# Shaping a nanobody against a Bacillales adhesin

The target is an adhesin from Bacillales, possibly a single domain of it: MIITDQAKSYIEKMMKENGEINLRFTFEGIGCCGPNFGVTLSEQQEDDKVEIINGINVSVDKRVVDATENITLDFEGTEEDGGLVFQNNNSCC

The binder starts as this nanobody: QLQLVESGGGLVQAGGSMRLSCAASRNIVLDPMGWHRQAPGKQRELVAKIAFKRTYYADSVKGRFTISRDNTKNTVYLQMNSLKVEDTAVYYCAAPSIGQGWAYWGQGTQVTVSS

Computed backbone of the complex, before any changes:
Amino acid sequence: MIITDQAKSYIEKMMKENGEINLRFTFEGIGCCGPNFGVTLSEQQEDDKVEIINGINVSVDKRVVDATENITLDFEGTEEDGGLVFQNNNSCC
Amino acid sequence: QLQLVESGGGLVQAGGSMRLSCAASRNIVLDPMGWHRQAPGKQRELVAKIAFKRTYYADSVKGRFTISRDNTKNTVYLQMNSLKVEDTAVYYCAAPSIGQGWAYWGQGTQVTVSS
């Protein structure tokens, strides 16, 4: 998993504004290519895979570890119209 | 999984105001959130979107509608002012799924604007 410097910058702003220090990848059910995941600012859960990526504390629900291992968390657009995006090396869906 | 529940809809006179609420089952601070509406016989359309500090509004509602969020309640709001009969629709709260666009939807709340 890669977190770009642009994504890091956005995440750190949100962490400061919300008083959170952990980025969590959540299980969001099963899709056509396996588990769907989301990202939120919340505390680590007991069985999560934990690591530090680009200086960000990251925890991943064990059900989505494989689905998230090759993604890039990036930021696209301008400061006015942009947001977090995921870039996936998997060609399914 | 993310669940979204809308509330606050109902009947209102033209020129009036109404506030819709969307409660999320988890923290949504990093999620883009949107309000969509579907009028009878029309396609569902994006009305307002919020991502971080950025907002988007459809031209038909600019200056009249305001999207906002309360991070402590995991709730998104749509404040609707100067309502018109043409604003009558079912209003849906939505969030995207990665690579799939708007994938999580509430059940919708009816807004009816009478003349």
């Amino acid at each position: 998993m890669i977190i770009t410097d642009q994504a890091k910058s956005y995440i750190e702003k949100m962490m400061k504004e919300n008083g959170e220090i952990n980025l969590r990848f959540t299980f969001e059910g099963i899709g056509c290519c396996g588990p769907n995941f989301g990202v939120t600012l919340s505390e680590q859960q007991e069985d999560d895979k934990v690591e530090i990526i680009n200086g960000i504390n990251v925890s991943v629900d064990k059900r989505v570890v494989d689905a998230t291992e090759n993604i890039t968390l990036d930021f696209e657009g301008t400061e006015e119209d942009g947001g977090l995006v995921f870039q996936n090396n998997n060609s399914c869906c | 999984q993310l669940q979204l529940v809308e509330s606050g809809g109902g009947l209102v006179q033209a020129g009036g105001s109404m506030r819709l609420s969307c409660a999320a089952s988890r923290n949504i601070v990093l999620d883009p959130m949107g309000w969509h509406r579907q009028a009878p016989g029309k396609q569902r359309e994006l009305v307002a979107k919020i991502a971080f500090k950025r907002t988007y509004y459809a031209d038909s509602v600019k200056g009249r509608f305001t999207i906002s969020r309360d991070n402590t309640k995991n709730t998104v709001y749509l404040q609707m002012n100067s309502l018109k009969v043409e604003d009558t629709a079912v209003y849906y709260c939505a969030a995207p799924s990665i690579g799939q666009g708007w994938a999580y939807w509430g059940q919708g709340t009816q807004v009816t604007v009478s003349s």

The target site combines helical residues (Y10, K13, M14, E17, N18), strand residues (including E28, V39 to L41 and L84 to F86) and an acidic loop (E79 to G82). Numbering runs sequentially along each chain, without an antibody scheme. All structures and outcomes here are computed, and none is confirmed by experiment.

## The CDR loops against the helix and strands

What does L30T do in CDR1, when the starting nanobody has no reliable placement from which to read contacts? It is predicted to bind worse. The placement stays uncertain, so contacts cannot explain the decline.

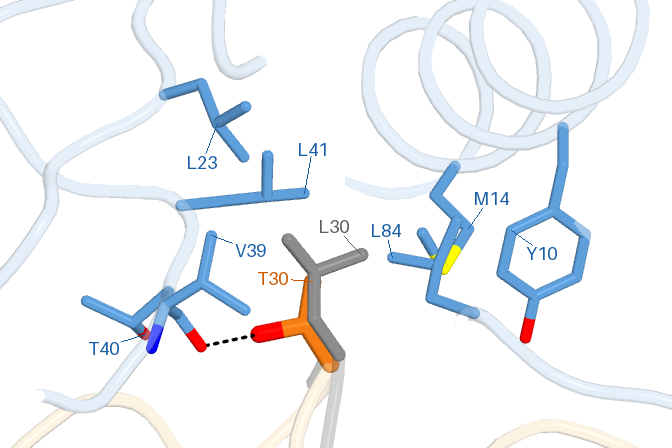
L30T near target M14, L41 and L84, with the old side chain gray, the new one orange and target residues blue. These views use one predicted model apiece and draw its polar contacts as dashes; only those that persist from model to model count as bonds in the text.

And A51W, which puts a large ring on CDR2 of the same unplaced nanobody? Predicted binding is about the same. No dependable pose emerges, and the starting sequence remains the current lead.

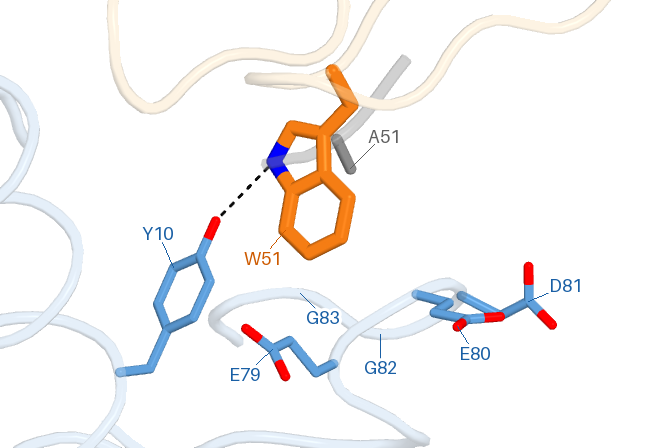
A51W beside target Y10 and residues E79 to G83.

Does N27S, shortening a polar CDR1 residue with no established partner, make a difference? The predicted effect is neutral. The complex remains unresolved, and N27 stays.

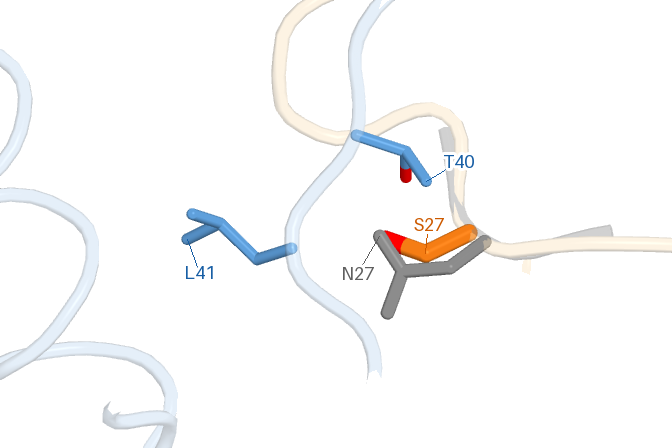
N27S with target T40 and L41.

What about F52H in CDR2 together with I98P and Y104W in CDR3, all at positions with unknown contacts? Computed binding goes up, and this design becomes the current lead. The nanobody now has a credible pose, with H52 against target M14, P98 against target F86 and W104 against target E28. Proline may stiffen CDR3 and tryptophan offers a broad packing face, but no single mutation can take the credit.

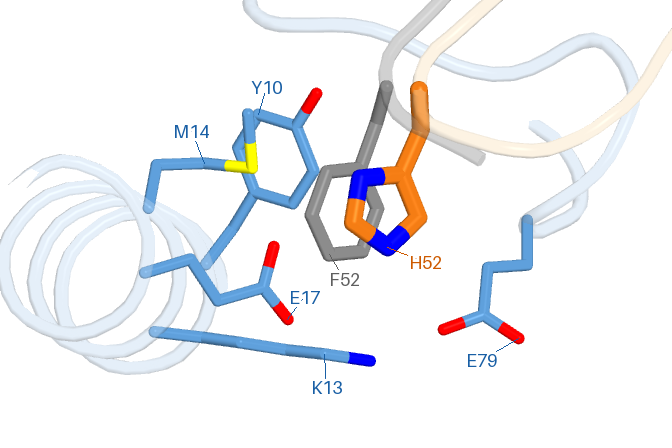
F52H among target Y10, K13, M14, E17 and E79.

Binder L30 now nestles among target M14, V39, T40, L41 and L84, while K53 grazes target E17 and P98 rests on F86. What follows from combining L30D, K53G and P98E? Predicted binding is far weaker, and the mutations are dropped. The nanobody can no longer be placed reliably. Putting charges against nonpolar surfaces is a plausible cause, though the individual effects cannot be separated.

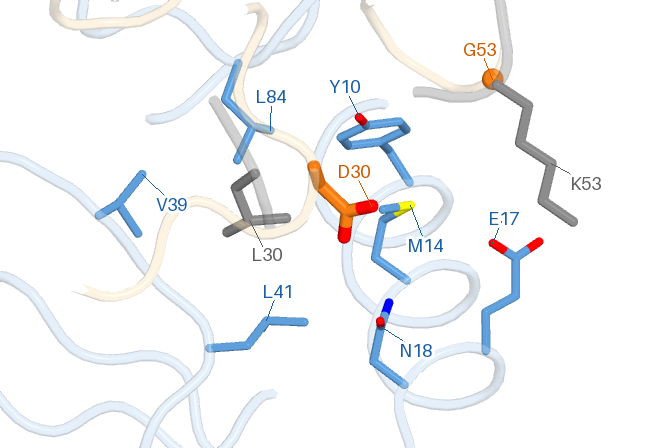
L30D and K53G laid onto the earlier design's pose, near target M14, E17, L41 and L84.

How does L30Y alone fare in the leucine's patch around target M14, L41 and L84? It is predicted to bind far worse. The pose again becomes uncertain, perhaps because a long ring ending in a hydroxyl does not fit this mostly hydrophobic space.

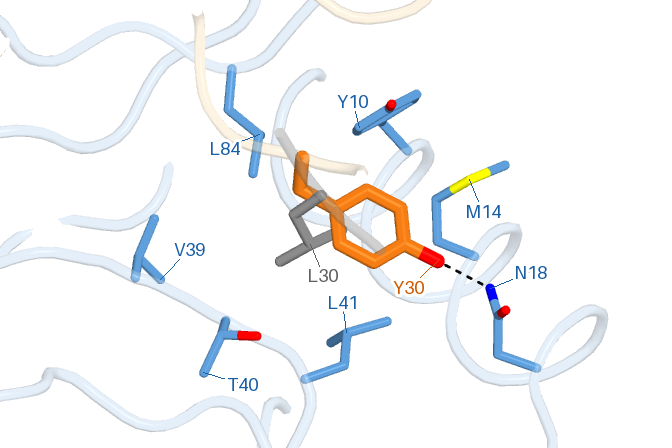
L30Y with target M14, N18, V39, L41 and L84.

What if L30I offers that same patch an isomer of leucine? Computed binding goes down, though less than with tyrosine, and L30 stays. Even this design lacks a trustworthy pose. Isoleucine, like threonine, branches next to the backbone, which suggests that shape matters here as well as hydrophobicity.

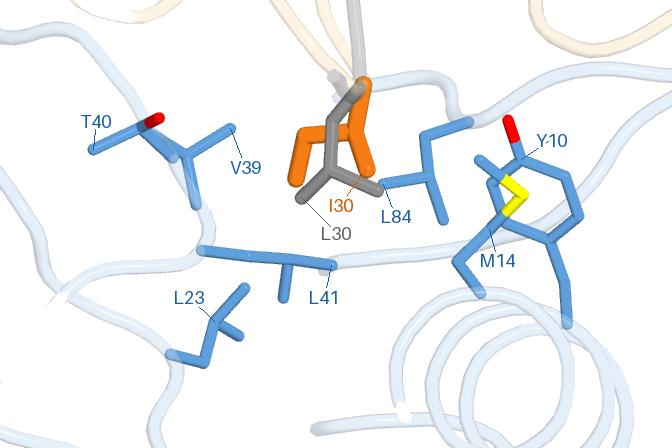
L30I with target M14, L23, V39, L41 and L84.

## Around CDR2 and the acidic loop

Binder H52 leans on target M14. What happens when H52D brings in a negative charge? Predicted binding hardly changes, so H52 is kept. The aspartate packs against target Y10 and forms a salt bridge with K13, while binder R54 loses its salt bridge to target E80. The gains and losses may cancel.

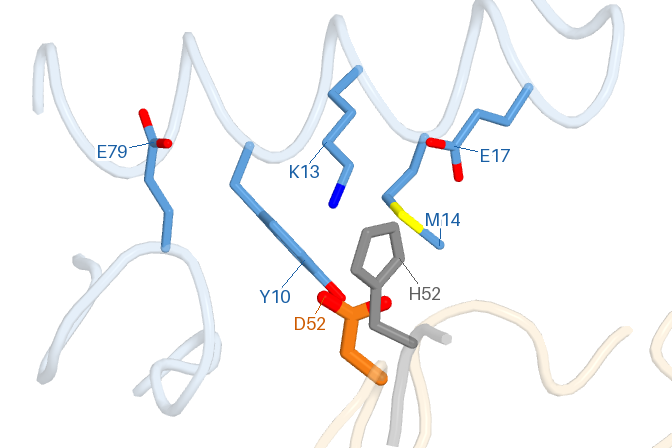
H52D among target Y10, K13, M14, E17 and E79.

Does K49N matter, at a CDR2 position with no consistent target contact? The predicted effect is neutral, and K49 remains. The asparagine finds no partner either. Elsewhere, binder V29 meets target M14, H52 hydrogen-bonds to target Y10 and P98 reaches target F37, but R54 lets go of target E80, possibly offsetting these additions.

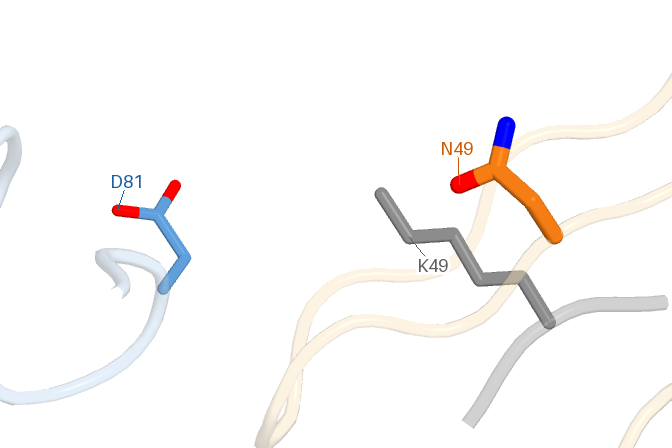
K49N with target D81.

Suppose L30T, K53G and P98F arrive together, replacing the leucine in the hydrophobic patch, the lysine brushing target E17 and the proline on target F86? The combination is computed to be strongly unfavorable and is set aside. It leaves no dependable pose to interpret. L30T is a suspect, given its earlier result alone, but the other mutations may contribute.

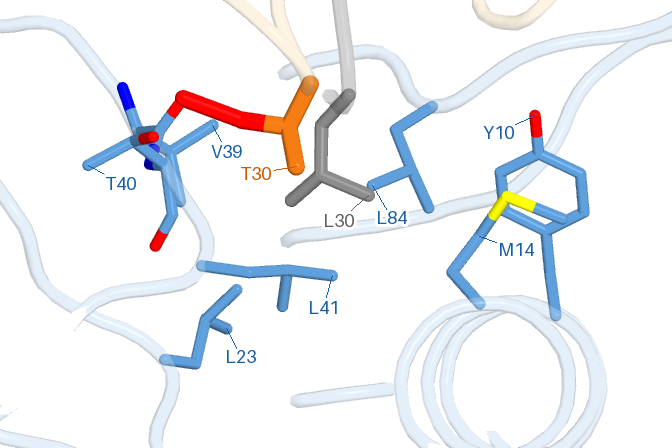
L30T with target M14, V39, T40, L41 and L84.

Binder R54 lies against target E80 and forms a salt bridge with it. What does R54G do by removing that side chain? Predicted binding is far stronger, making this design the current lead. The backbones of G54 and K53 now hydrogen-bond to the backbone of target E80. Binder A51 also settles against target D81, and H52 hydrogen-bonds to target E17. Glycine's small size and conformational freedom probably let CDR2 lie closer to the acidic loop, which may be worth more than an exposed charge pair.

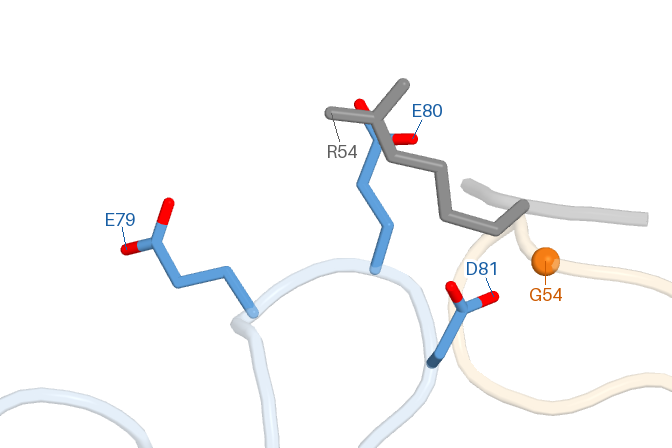
R54G beside target E79, E80 and D81.

## The helix face and CDR3

In CDR1, V29 touches target N18. What comes of trimming it with V29A? Computed binding holds about level, so valine stays in the current lead. The alanine only skims target M14, N18 and L41, while binder W104 gains contact with target N36. The valine's extra bulk seems to add little here.

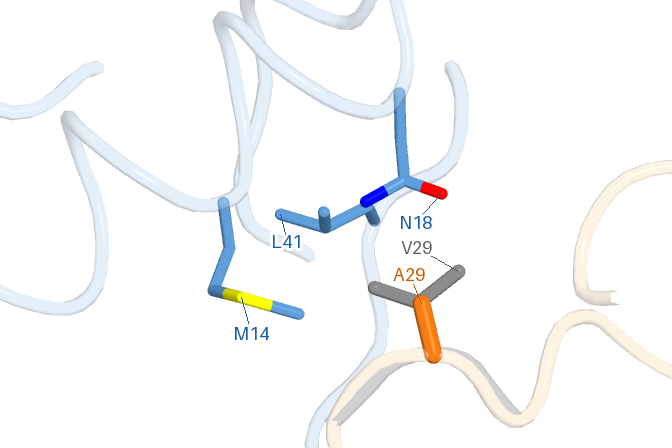
V29A with target M14, N18 and L41.

Binder H52 now packs against target M14 and E80, and hydrogen-bonds to E17 and the backbones of E79 and E80. How does H52W compare? It is predicted to bind far worse and is discarded. Tryptophan spreads over target Y10, K13, M14 and E79 and still bonds to E17, but binder positions 52 and 53 lose their backbone bonds to E80. The larger ring probably pushes CDR2 out of alignment with the loop.

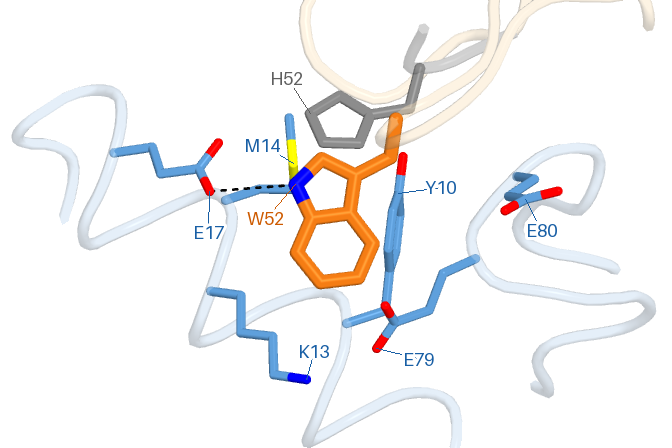
H52W among target Y10, K13, M14, E17, E79 and E80.

What about P96K in CDR3, where the proline makes no lasting contact with the target? The predicted effect is positive, and the mutation joins the current lead. Lysine has no regular partner either, but binder P98 gains packing against target L84, and W104 a hydrogen bond to target E28. The effect may be indirect, with CDR3 adjusting once the proline's constraint is lifted.

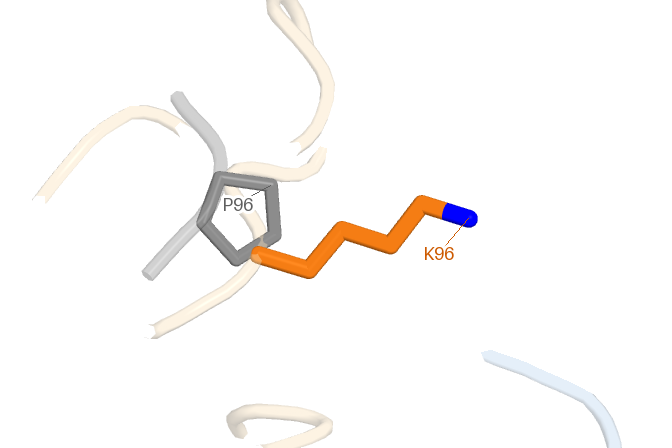
P96K, with no target residue close enough to be drawn.

What does H52Y do where histidine lies against target M14 and E80, bonding to E17 and the E80 backbone? Computed binding drops sharply, so H52 remains. Tyrosine contacts target Y10, M14, E17 and E79 and keeps the E17 hydrogen bond, yet the backbone bonds from positions 52 and 53 to E80 disappear. As with tryptophan, a bigger ring seems incompatible with that pairing.

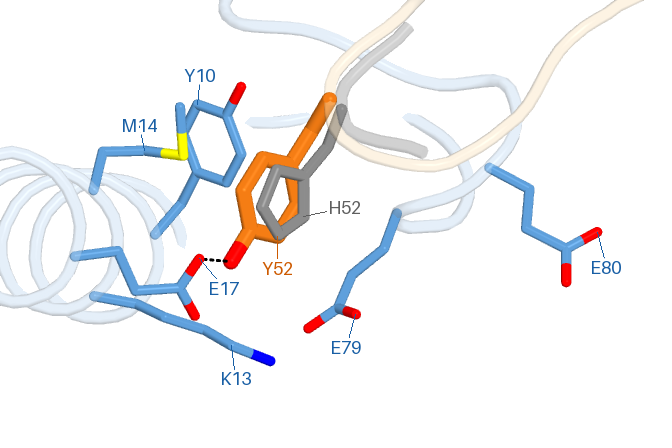
H52Y among target Y10, K13, M14, E17, E79 and E80.

With K96 in place, binder V29 presses on target M14, N18 and L41. How does V29A fare in this setting? It is predicted to bind better and is carried forward. Alanine touches those residues only lightly. Binder N27 trades a hydrogen bond to the backbone of target L41 for packing against it, H52 gains target Y10, and L30 loses target V39. A smaller residue may let CDR1 resettle, although the contacts give no clear explanation. Since the mutation is neutral with P96, its benefit appears to depend on the surrounding sequence.

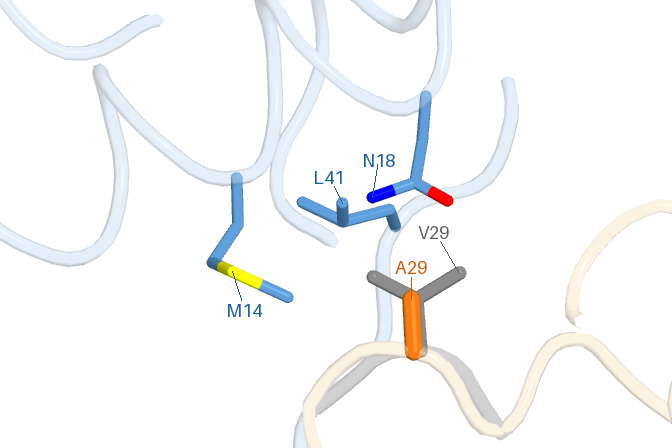
V29A beside target M14, N18 and L41.

## The whole interface

The best design carries V29A, F52H, R54G, P96K, I98P and Y104W. It has a confidently modelled interface and is predicted to bind far better than the start.

Its sequence is: QLQLVESGGGLVQAGGSMRLSCAASRNIALDPMGWHRQAPGKQRELVAKIAHKGTYYADSVKGRFTISRDNTKNTVYLQMNSLKVEDTAVYYCAAKSPGQGWAWWGQGTQVTVSS

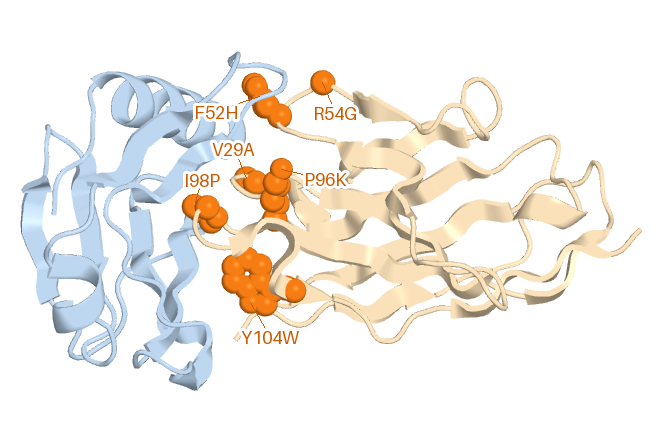
The final complex, with the target pale blue, the binder pale orange and side chains that differ from the start as orange spheres.

So what does this target want from a binder? For the patch formed by its M14, T40, L41 and L84, the predictions favor leucine at binder position 30, with a small alanine beside it once K96 is present. Along the acidic loop they favor backbone pairing between binder residues 52 to 54 and target E80, with glycine at 54. Histidine at 52 accommodates that pairing while reaching target M14 and E17.

On the strands, the modelled interface places binder P98 against target L84 to F86, with a backbone hydrogen bond to F86. Target E28 meets W104, the nanobody's N-terminus and a salt bridge from R26, while binder R26 and N27 hold target T40. The individual worth of these contacts is unestablished. Just off the interface, lysine is preferred to proline at binder position 96.

The predictions argue against threonine, isoleucine or tyrosine at binder position 30, tryptophan or tyrosine at 52, and keeping the R54 salt bridge at the expense of close backbone contact with the loop.